The target is the RelE/ParE family toxin of a type II toxin-antitoxin system from Candidatus Uhrbacteria.

Target sequence: MFQVFISDDAGEFVRSLPKDAREKMKDIFRALQFYPQTKHLRMKKLTGQEVFRIRVGRYRILCEIDGKMCRIDINAINDRKDVYR
Starting nanobody, numbered sequentially from its first residue: QVQLQESGGGLVQAGGSLRLSCTTSGLTSSPNFISWFRQAPGEEREFVGAIIWTLGTADYADSVKGRFTISRDNAKNTFYLQMNSLKTEDTAVYYCAAVGSEGLNVGPSDVYWGQGTQVTVSS

A model of the two together, with the target as the first chain:
Amino acid sequence: MFQVFISDDAGEFVRSLPKDAREKMKDIFRALQFYPQTKHLRMKKLTGQEVFRIRVGRYRILCEIDGKMCRIDINAINDRKDVYR
Amino acid sequence: QVQLQESGGGLVQAGGSLRLSCTTSGLTSSPNFISWFRQAPGEEREFVGAIIWTLGTADYADSVKGRFTISRDNAKNTFYLQMNSLKTEDTAVYYCAAVGSEGLNVGPSDVYWGQGTQVTVSS
Repeated sequence: MFQVFISDDAGEFVRSLPKDAREKMKDIFRALQFYPQTKHLRMKKLTGQEVFRIRVGRYRILCEIDGKMCRIDINAINDRKDVYR
Repeated sequence: QVQLQESGGGLVQAGGSLRLSCTTSGLTSSPNFISWFRQAPGEEREFVGAIIWTLGTADYADSVKGRFTISRDNAKNTFYLQMNSLKTEDTAVYYCAAVGSEGLNVGPSDVYWGQGTQVTVSS
């Protein structure tokens, strides 16, 4: 089982979301504890890094997975429409 | 107090069907993520399937894909594992799991397991 941590910036983003989007994010974090049993997530490893992208509708989650420490860090979450802010 | 309780196990002939239930209680809200695992004697606990209702997405182990389906009752506190075309290799104790944390940080101490229900498939 994995411990899932969220960065301060990502946490603030999630708390600002509408309730339905916020609950979807929380359910994804719950499901991530069962990594690698996560094929029901739209999850892709970024080339050359232990960094993963998860797509949730218009949102993208960036996380790092440490299999030795059984730890996942949610580093950033952004809206596809908010390309550079 | 968070509790999960599996039921519906039993003896069934190969090719038959069985429906398992997982009833949840003591959670602030009905869980939207449920996972099923199984364990045969002398083996490690094996992933069977999982679903995220808020995303409408499910995943199943290759060994059960197309035969097993996860669903939920209208009250959203009972989850089902429909098992069709059962094989002797499906013989195991079946467990459901849910996560009880309301926070954004979650860990192994937030995962709750049921007691398990025995499924025995005879040839």

Every structure, contact and ranking described here is computed by a structure prediction model; nothing has been tested in an assay.

The first design carries D59K in CDR2 plus S101P and P108K in CDR3. It is a much weaker predicted hit than the starting nanobody, which stays the incumbent. There, D59 hydrogen-bonds to the backbone of the target's K39 and touches H40, S101 offers a backbone hydrogen bond to R30, and P108 rests on M1, F2 and Q3. With the substitutions, the model settles on no reliable placement. A likely contributor is charge, since D59K sets a lysine where the target already presents K39, but the three changes can't be separated.

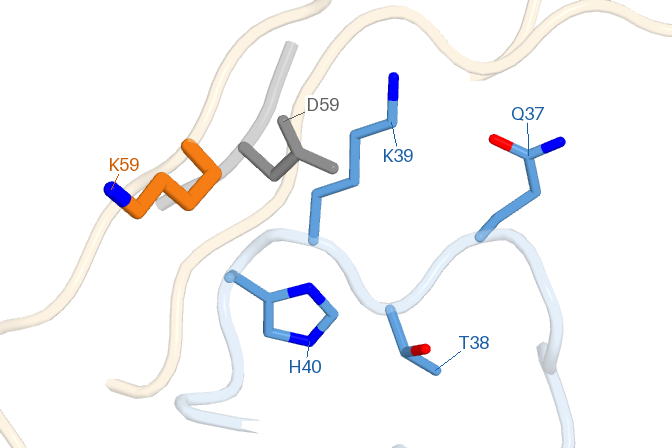
Close-up of D59K: old side chain gray, new one orange, target residues Q37, T38, K39 and H40 blue. In every panel, a dashed line is a polar contact in that particular model; the description keeps to bonds found in a majority of the models.

The next design combines L55F in CDR2 with V99S, G103D and N105D in CDR3. Set against the incumbent, its predicted binding is judged worse, so the starting nanobody is kept. The contacts don't explain why. F55 still covers the target's K24 and I28 and adds V56; S99 stays on R30 and gains a hydrogen bond to Q33; D105 keeps the bond N105 makes to the backbone of I6; and residue 103 only grazes K26 either way.

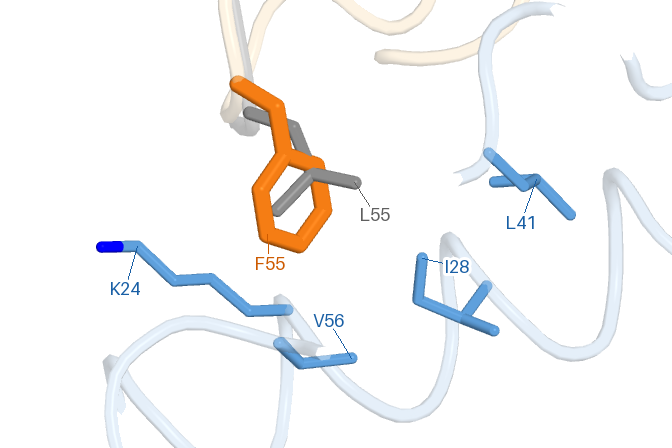
Close-up of L55F: old side chain gray, new one orange, target residues K24, I28, L41 and V56 blue.

A97G+G103S+V106N, all in CDR3, comes next. The trio appears strongly detrimental to predicted binding, and the incumbent is unchanged. In it, A97 touches the target's F34, while V106 pairs backbone to backbone with V4, bonds to Q3 through its backbone and lies against V4, F29, R30 and Q33. The variant has no dependable pose. V106N probably hurts by putting a polar side chain where a nonpolar one meets V4 and F29, though the other two changes may share the blame.

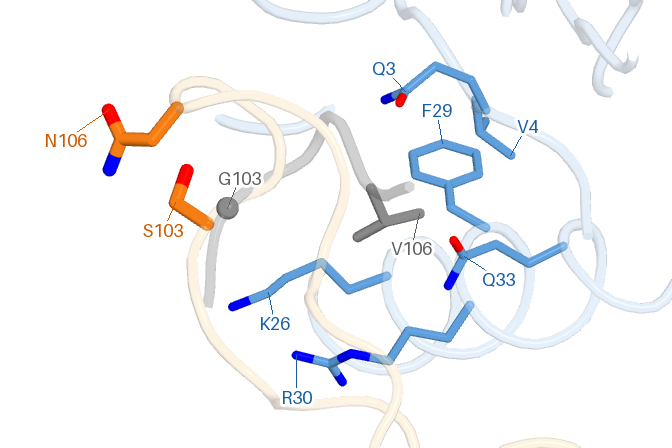
Close-up of V106N and G103S, laid onto the earlier design's pose, with target residues Q3, V4, K26, F29, R30 and Q33.

Now N32P+F33L in CDR1 with E102D+V111M in CDR3. This design is predicted to lose affinity, and the starting nanobody remains the incumbent. N32 rests on the target's D27, a contact P32 doesn't hold. F33 touches A31 and F34; L33 touches R30 and A31 instead. D102 keeps the backbone hydrogen bond to K26, and M111 stays on F34. The loss at position 32 may matter, since proline can't replace asparagine's polar side chain, but the set doesn't isolate it.

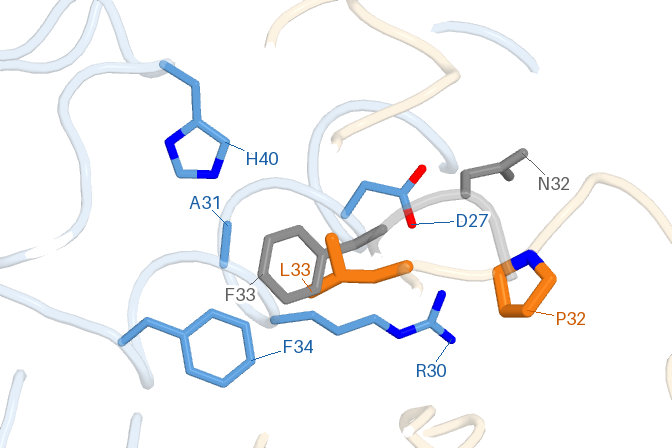
Close-up of F33L and N32P, with target residues D27, R30, A31, F34 and H40.

T54S, in CDR2, is tried alone. It makes a predicted hit comparable to the incumbent, which is retained. T54 hydrogen-bonds to the target's D27 and touches K24; S54 keeps the bond and drops the K24 contact, while N32 picks up a hydrogen bond to D27. Serine and threonine share a hydroxyl, which probably explains the small effect.

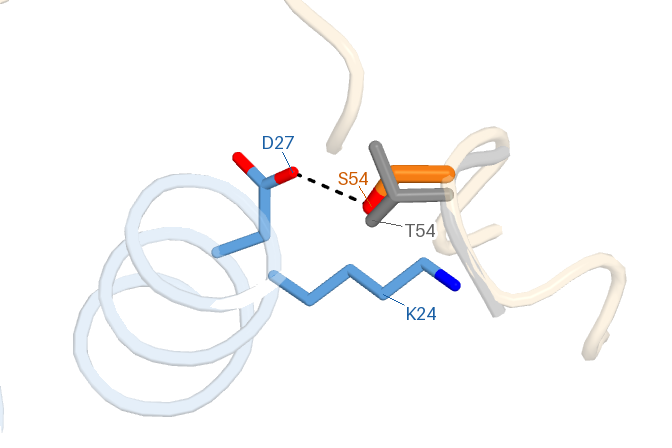
Close-up of T54S, with target residues K24 and D27.

F33V, in CDR1, is also a single substitution. Scored against the incumbent, its predicted binding is judged better, and F33V is carried forward. F33 lies on the target's A31 and F34; V33 sits against D27, R30 and A31. Around it, N32 gains a hydrogen bond to D27, S35 reaches F34 and A50 reaches H40. The smaller side chain may let this part of the nanobody settle closer to the helix.

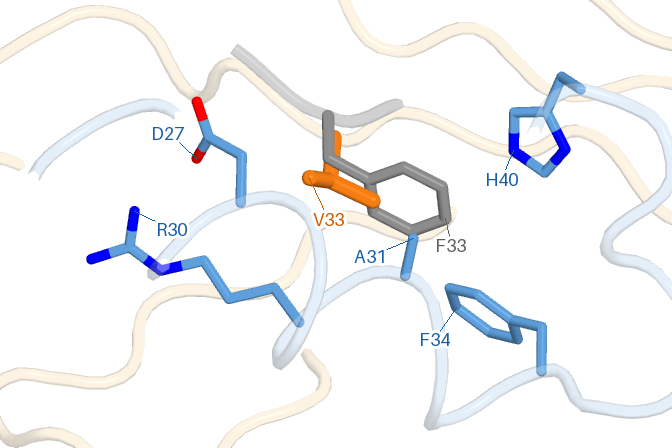
Close-up of F33V, with target residues D27, R30, A31, F34 and H40.

T54S returns, now on the F33V background. It appears inconsequential for predicted binding, and the incumbent keeps T54. Both residues hydrogen-bond to the target's D27; the threonine also rests against it. As before, the shared hydroxyl seems to be what counts.

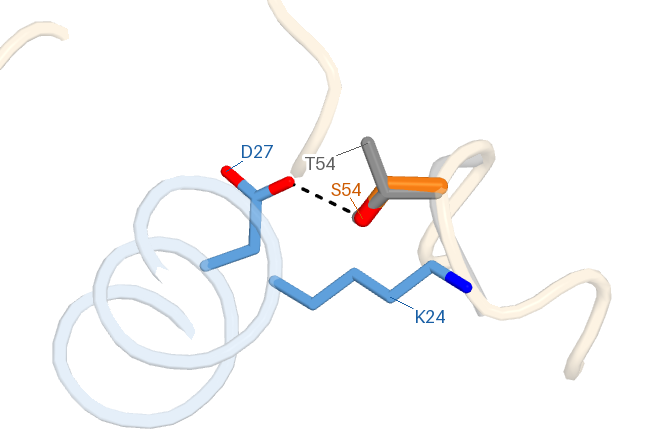
Close-up of T54S on the F33V background, with target residues K24 and D27.

The next design joins I52L+L55V in CDR2 with S101A+G107D in CDR3. It is predicted to lose a great deal of affinity, and the F33V design stands. I52 touches the target's A31, H40 and L41, whereas L52 moves to D27 and I28. L55 covers K24 and I28, whereas V55 only just reaches I28. A101 loses the side-chain hydrogen bond to R30 but keeps the backbone one, and D107 gains contact with Q3. The shorter V55 plausibly gives up useful nonpolar contact, though no single change can be blamed.

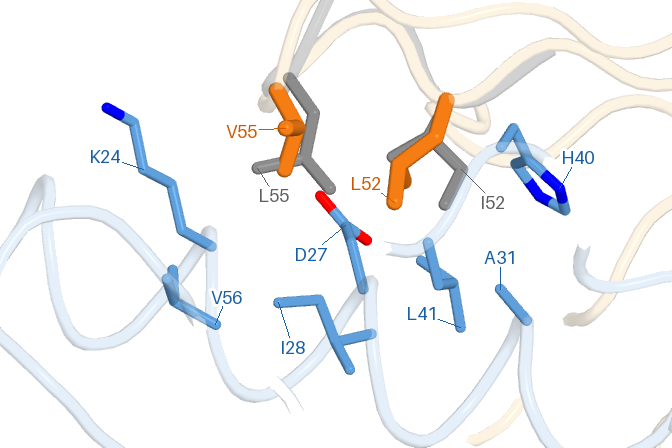
Close-up of I52L and L55V, with target residues K24, D27, I28, A31, H40, L41 and V56.

N32D+S35E in CDR1 and L55D in CDR2 follow. This is a far weaker predicted hit than the incumbent, which doesn't change. N32 hydrogen-bonds to the target's D27, S35 touches F34, and L55 lies on K24 and I28; with three acids in their place, no trustworthy pose emerges. N32D would bring a negative charge up to D27, a likely source of repulsion, but the effects are pooled.

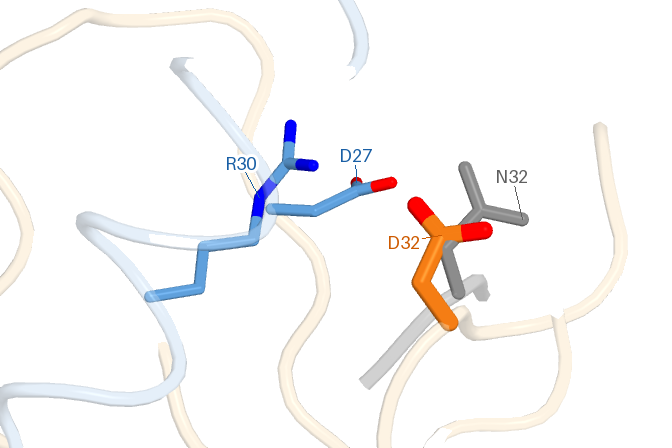
Close-up of N32D, with target residues D27 and R30.

G103S+V106L+G107S changes three CDR3 positions. Compared with the incumbent, its predicted binding is judged better, and all three substitutions are carried forward. S103 has no lasting target contact. L106 keeps the backbone pairing with the target's V4 and the contacts with F29, R30 and Q33, while losing the backbone bond to Q3. S107 keeps its backbone bond to Q33. Nearby, E102 now forms salt bridges with K26 and R30. Leucine's larger nonpolar surface may help at 106, but the gain belongs to the set.

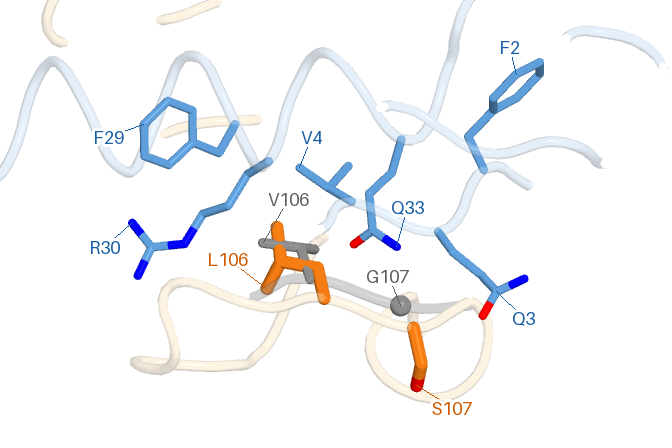
Close-up of V106L and G107S, with target residues F2, Q3, V4, F29, R30 and Q33.

Next is T54S in CDR2 with S101R+L106Y+S107G in CDR3, the last restoring the original glycine. The combination appears beneficial to predicted binding, and it becomes the incumbent. S54 keeps the hydrogen bond to the target's D27, and G107 keeps the backbone bond to Q33. R101 forms a salt bridge with E23, despite lying near the like-charged R30. Y106 retains the V4 pairing, regains the backbone bond to Q3 and touches V4, I6, K26, F29 and R30. The large aromatic ring and the new charge pair are both plausible contributors; neither is isolated.

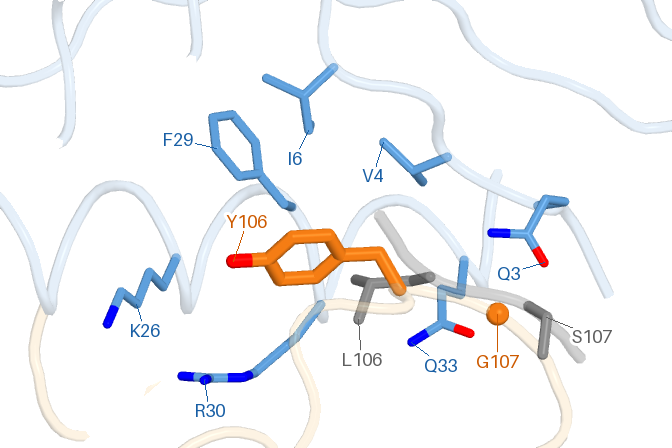
Close-up of L106Y and S107G, with target residues Q3, V4, I6, K26, F29, R30 and Q33.

L55Y+D59N in CDR2 and R101Y+P108L in CDR3 come together. The design is predicted to lose much of its affinity, so the incumbent holds. Y55 keeps the target's K24 and I28 and adds V56 and a hydrogen bond to the backbone of K24; N59 stays on K39 and H40. Y101, however, has no salt bridge with E23, and L108 leaves M1. Losing the arginine's charge may outweigh the gains at 55, though the combination leaves this open.

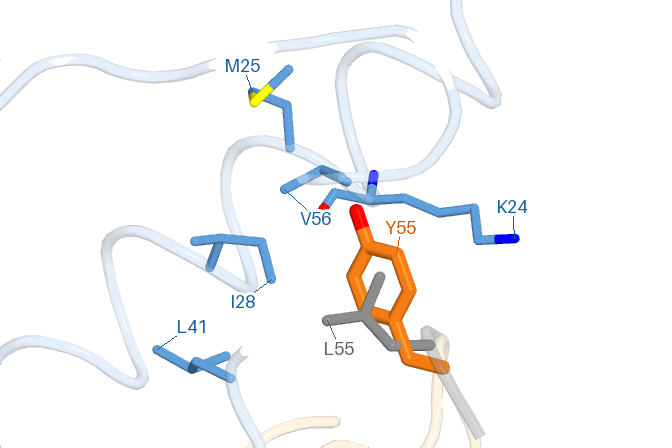
Close-up of L55Y, with target residues K24, M25, I28, L41 and V56.

I52M, in CDR2, is made alone. It gives a far weaker predicted hit than the incumbent, which is kept. M52 holds on to the target's H40 and L41 and adds D27 and I28, but loses A31. Farther away, Y106 loses its backbone bonds to Q3 and V4. The longer, more flexible methionine seems a poor substitute for isoleucine, even with more neighbours.

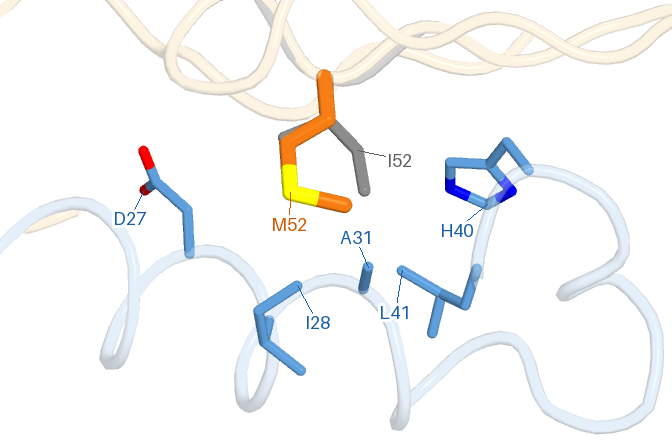
Close-up of I52M, with target residues D27, I28, A31, H40 and L41.

V33W, in CDR1, is another single substitution. Against the incumbent, its predicted binding is judged far worse, and V33 stays. Valine touches the target's D27, R30 and A31; for tryptophan the model finds no reliable arrangement. The likely reason is bulk.

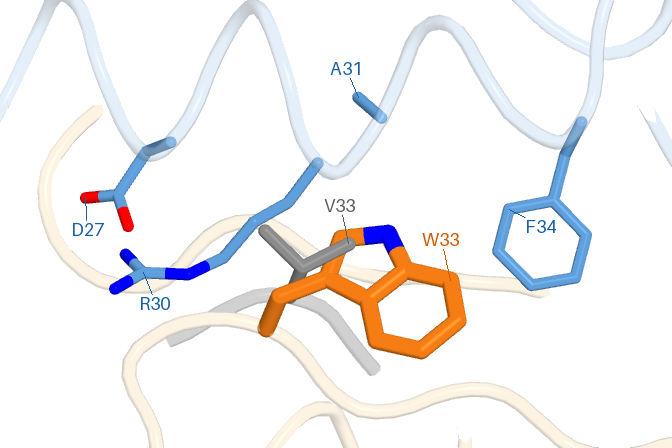
Close-up of V33W, with target residues D27, R30, A31 and F34.

V33L in CDR1, I52Y in CDR2 and R101F+G107L in CDR3 are combined. Together they appear severely detrimental to predicted binding, and the incumbent is unchanged. The whole pose shifts. L33 keeps only the target's R30, Y52 loses L41, F101 has no salt bridge with E23, and L107 loses the backbone bond to Q33. With so much moving at once, no one substitution explains the drop.

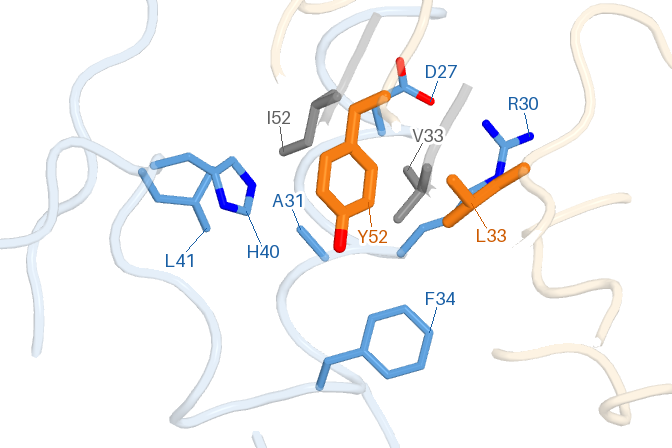
Close-up of I52Y and V33L, with target residues D27, R30, A31, F34, H40 and L41.

The next design has G56D in CDR2 and R101V+Y106V in CDR3. It is predicted to lose affinity, and the incumbent remains. Residue 56 has no stable target contact before or after. V101 keeps the backbone bond to the target's R30 but not the salt bridge with E23. V106 keeps the backbone bonds to Q3 and V4 but loses side-chain contact with V4, I6 and K26. Less charge and less surface probably both cost something.

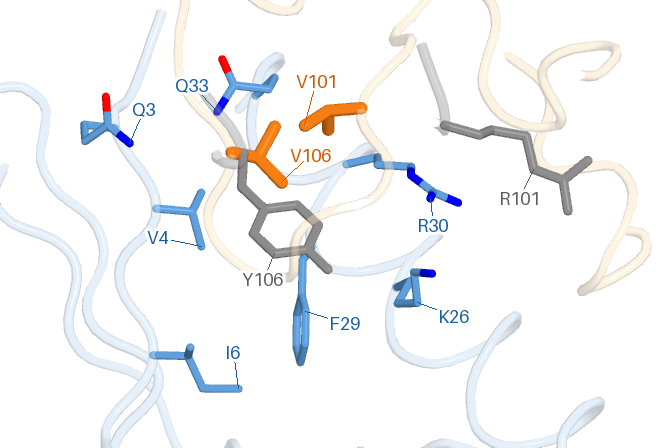
Close-up of Y106V and R101V, with target residues Q3, V4, I6, K26, F29, R30 and Q33.

R101V+Y106V appears again, this time with V111L, also in CDR3. This is a far weaker predicted hit than the incumbent, which stays in place. The E23 salt bridge is lost again, and V106 no longer touches the target's I6, K26 or F29. L111 keeps M1 and F34, so its own contacts show no fault. The shared pair looks costly in both designs, but neither tests it alone.

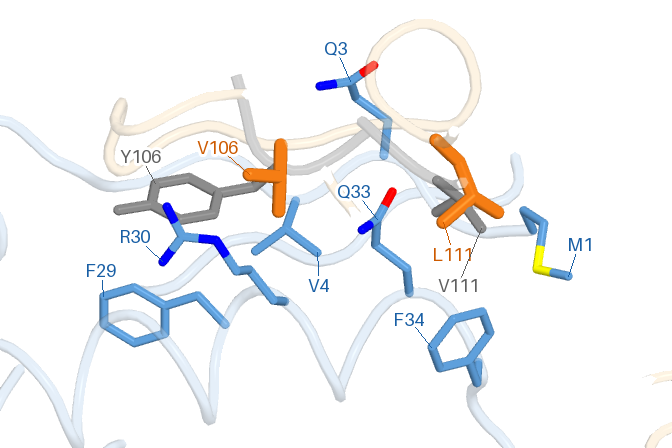
Close-up of Y106V and V111L, with target residues M1, Q3, V4, F29, R30, Q33 and F34.

N32G, in CDR1, is tried alone. Scored against the incumbent, its predicted binding is judged far worse, and N32 is retained. Asparagine hydrogen-bonds to the target's D27 and rests on it; glycine scarcely meets it, and R101 switches its salt bridge from E23 to D27. Having no side chain to offer D27 is the probable cost.

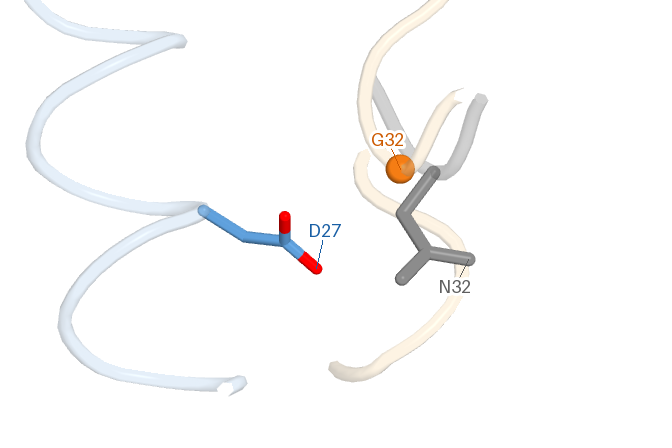
Close-up of N32G, with target residue D27.

The overall best is therefore the start plus F33V+T54S+S101R+G103S+V106Y, predicted to bind far better than the starting nanobody.

Final sequence: QVQLQESGGGLVQAGGSLRLSCTTSGLTSSPNVISWFRQAPGEEREFVGAIIWSLGTADYADSVKGRFTISRDNAKNTFYLQMNSLKTEDTAVYYCAAVGRESLNYGPSDVYWGQGTQVTVSS

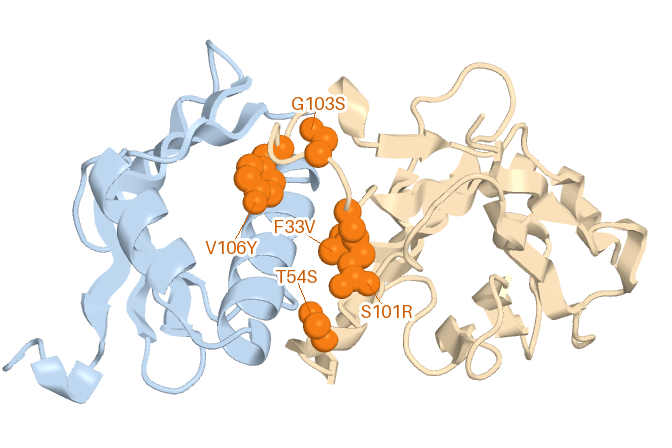
The whole final complex, target pale blue and binder pale orange, with side chains that differ from the start as orange spheres.

The predictions favor a binder that meets three regions of this toxin. At the helix around D27, position 32 wants a neutral polar side chain: asparagine holds D27, and glycine alone is costly. Position 54 wants a small hydroxyl, serine or threonine alike. Position 33 wants compact valine; phenylalanine is poorer and tryptophan much poorer.

Toward H40 and L41, position 52 wants isoleucine, as methionine alone fails and leucine and tyrosine do no better in combinations. Leucine at 55 is kept over phenylalanine, valine, aspartate and tyrosine, though each was tested only in company.

Along the strand at Q3 and V4, position 106 favors a large side chain that is at least partly nonpolar, with tyrosine in the best design, while its backbone pairs with V4. Arginine at 101 can reach E23. Support for both comes from combined substitutions, so their separate shares remain uncertain.

What to avoid is bulk at 33, an absent side chain at 32 and, more tentatively, acids facing D27, lysine beside K39 and the loss of positive charge near E23.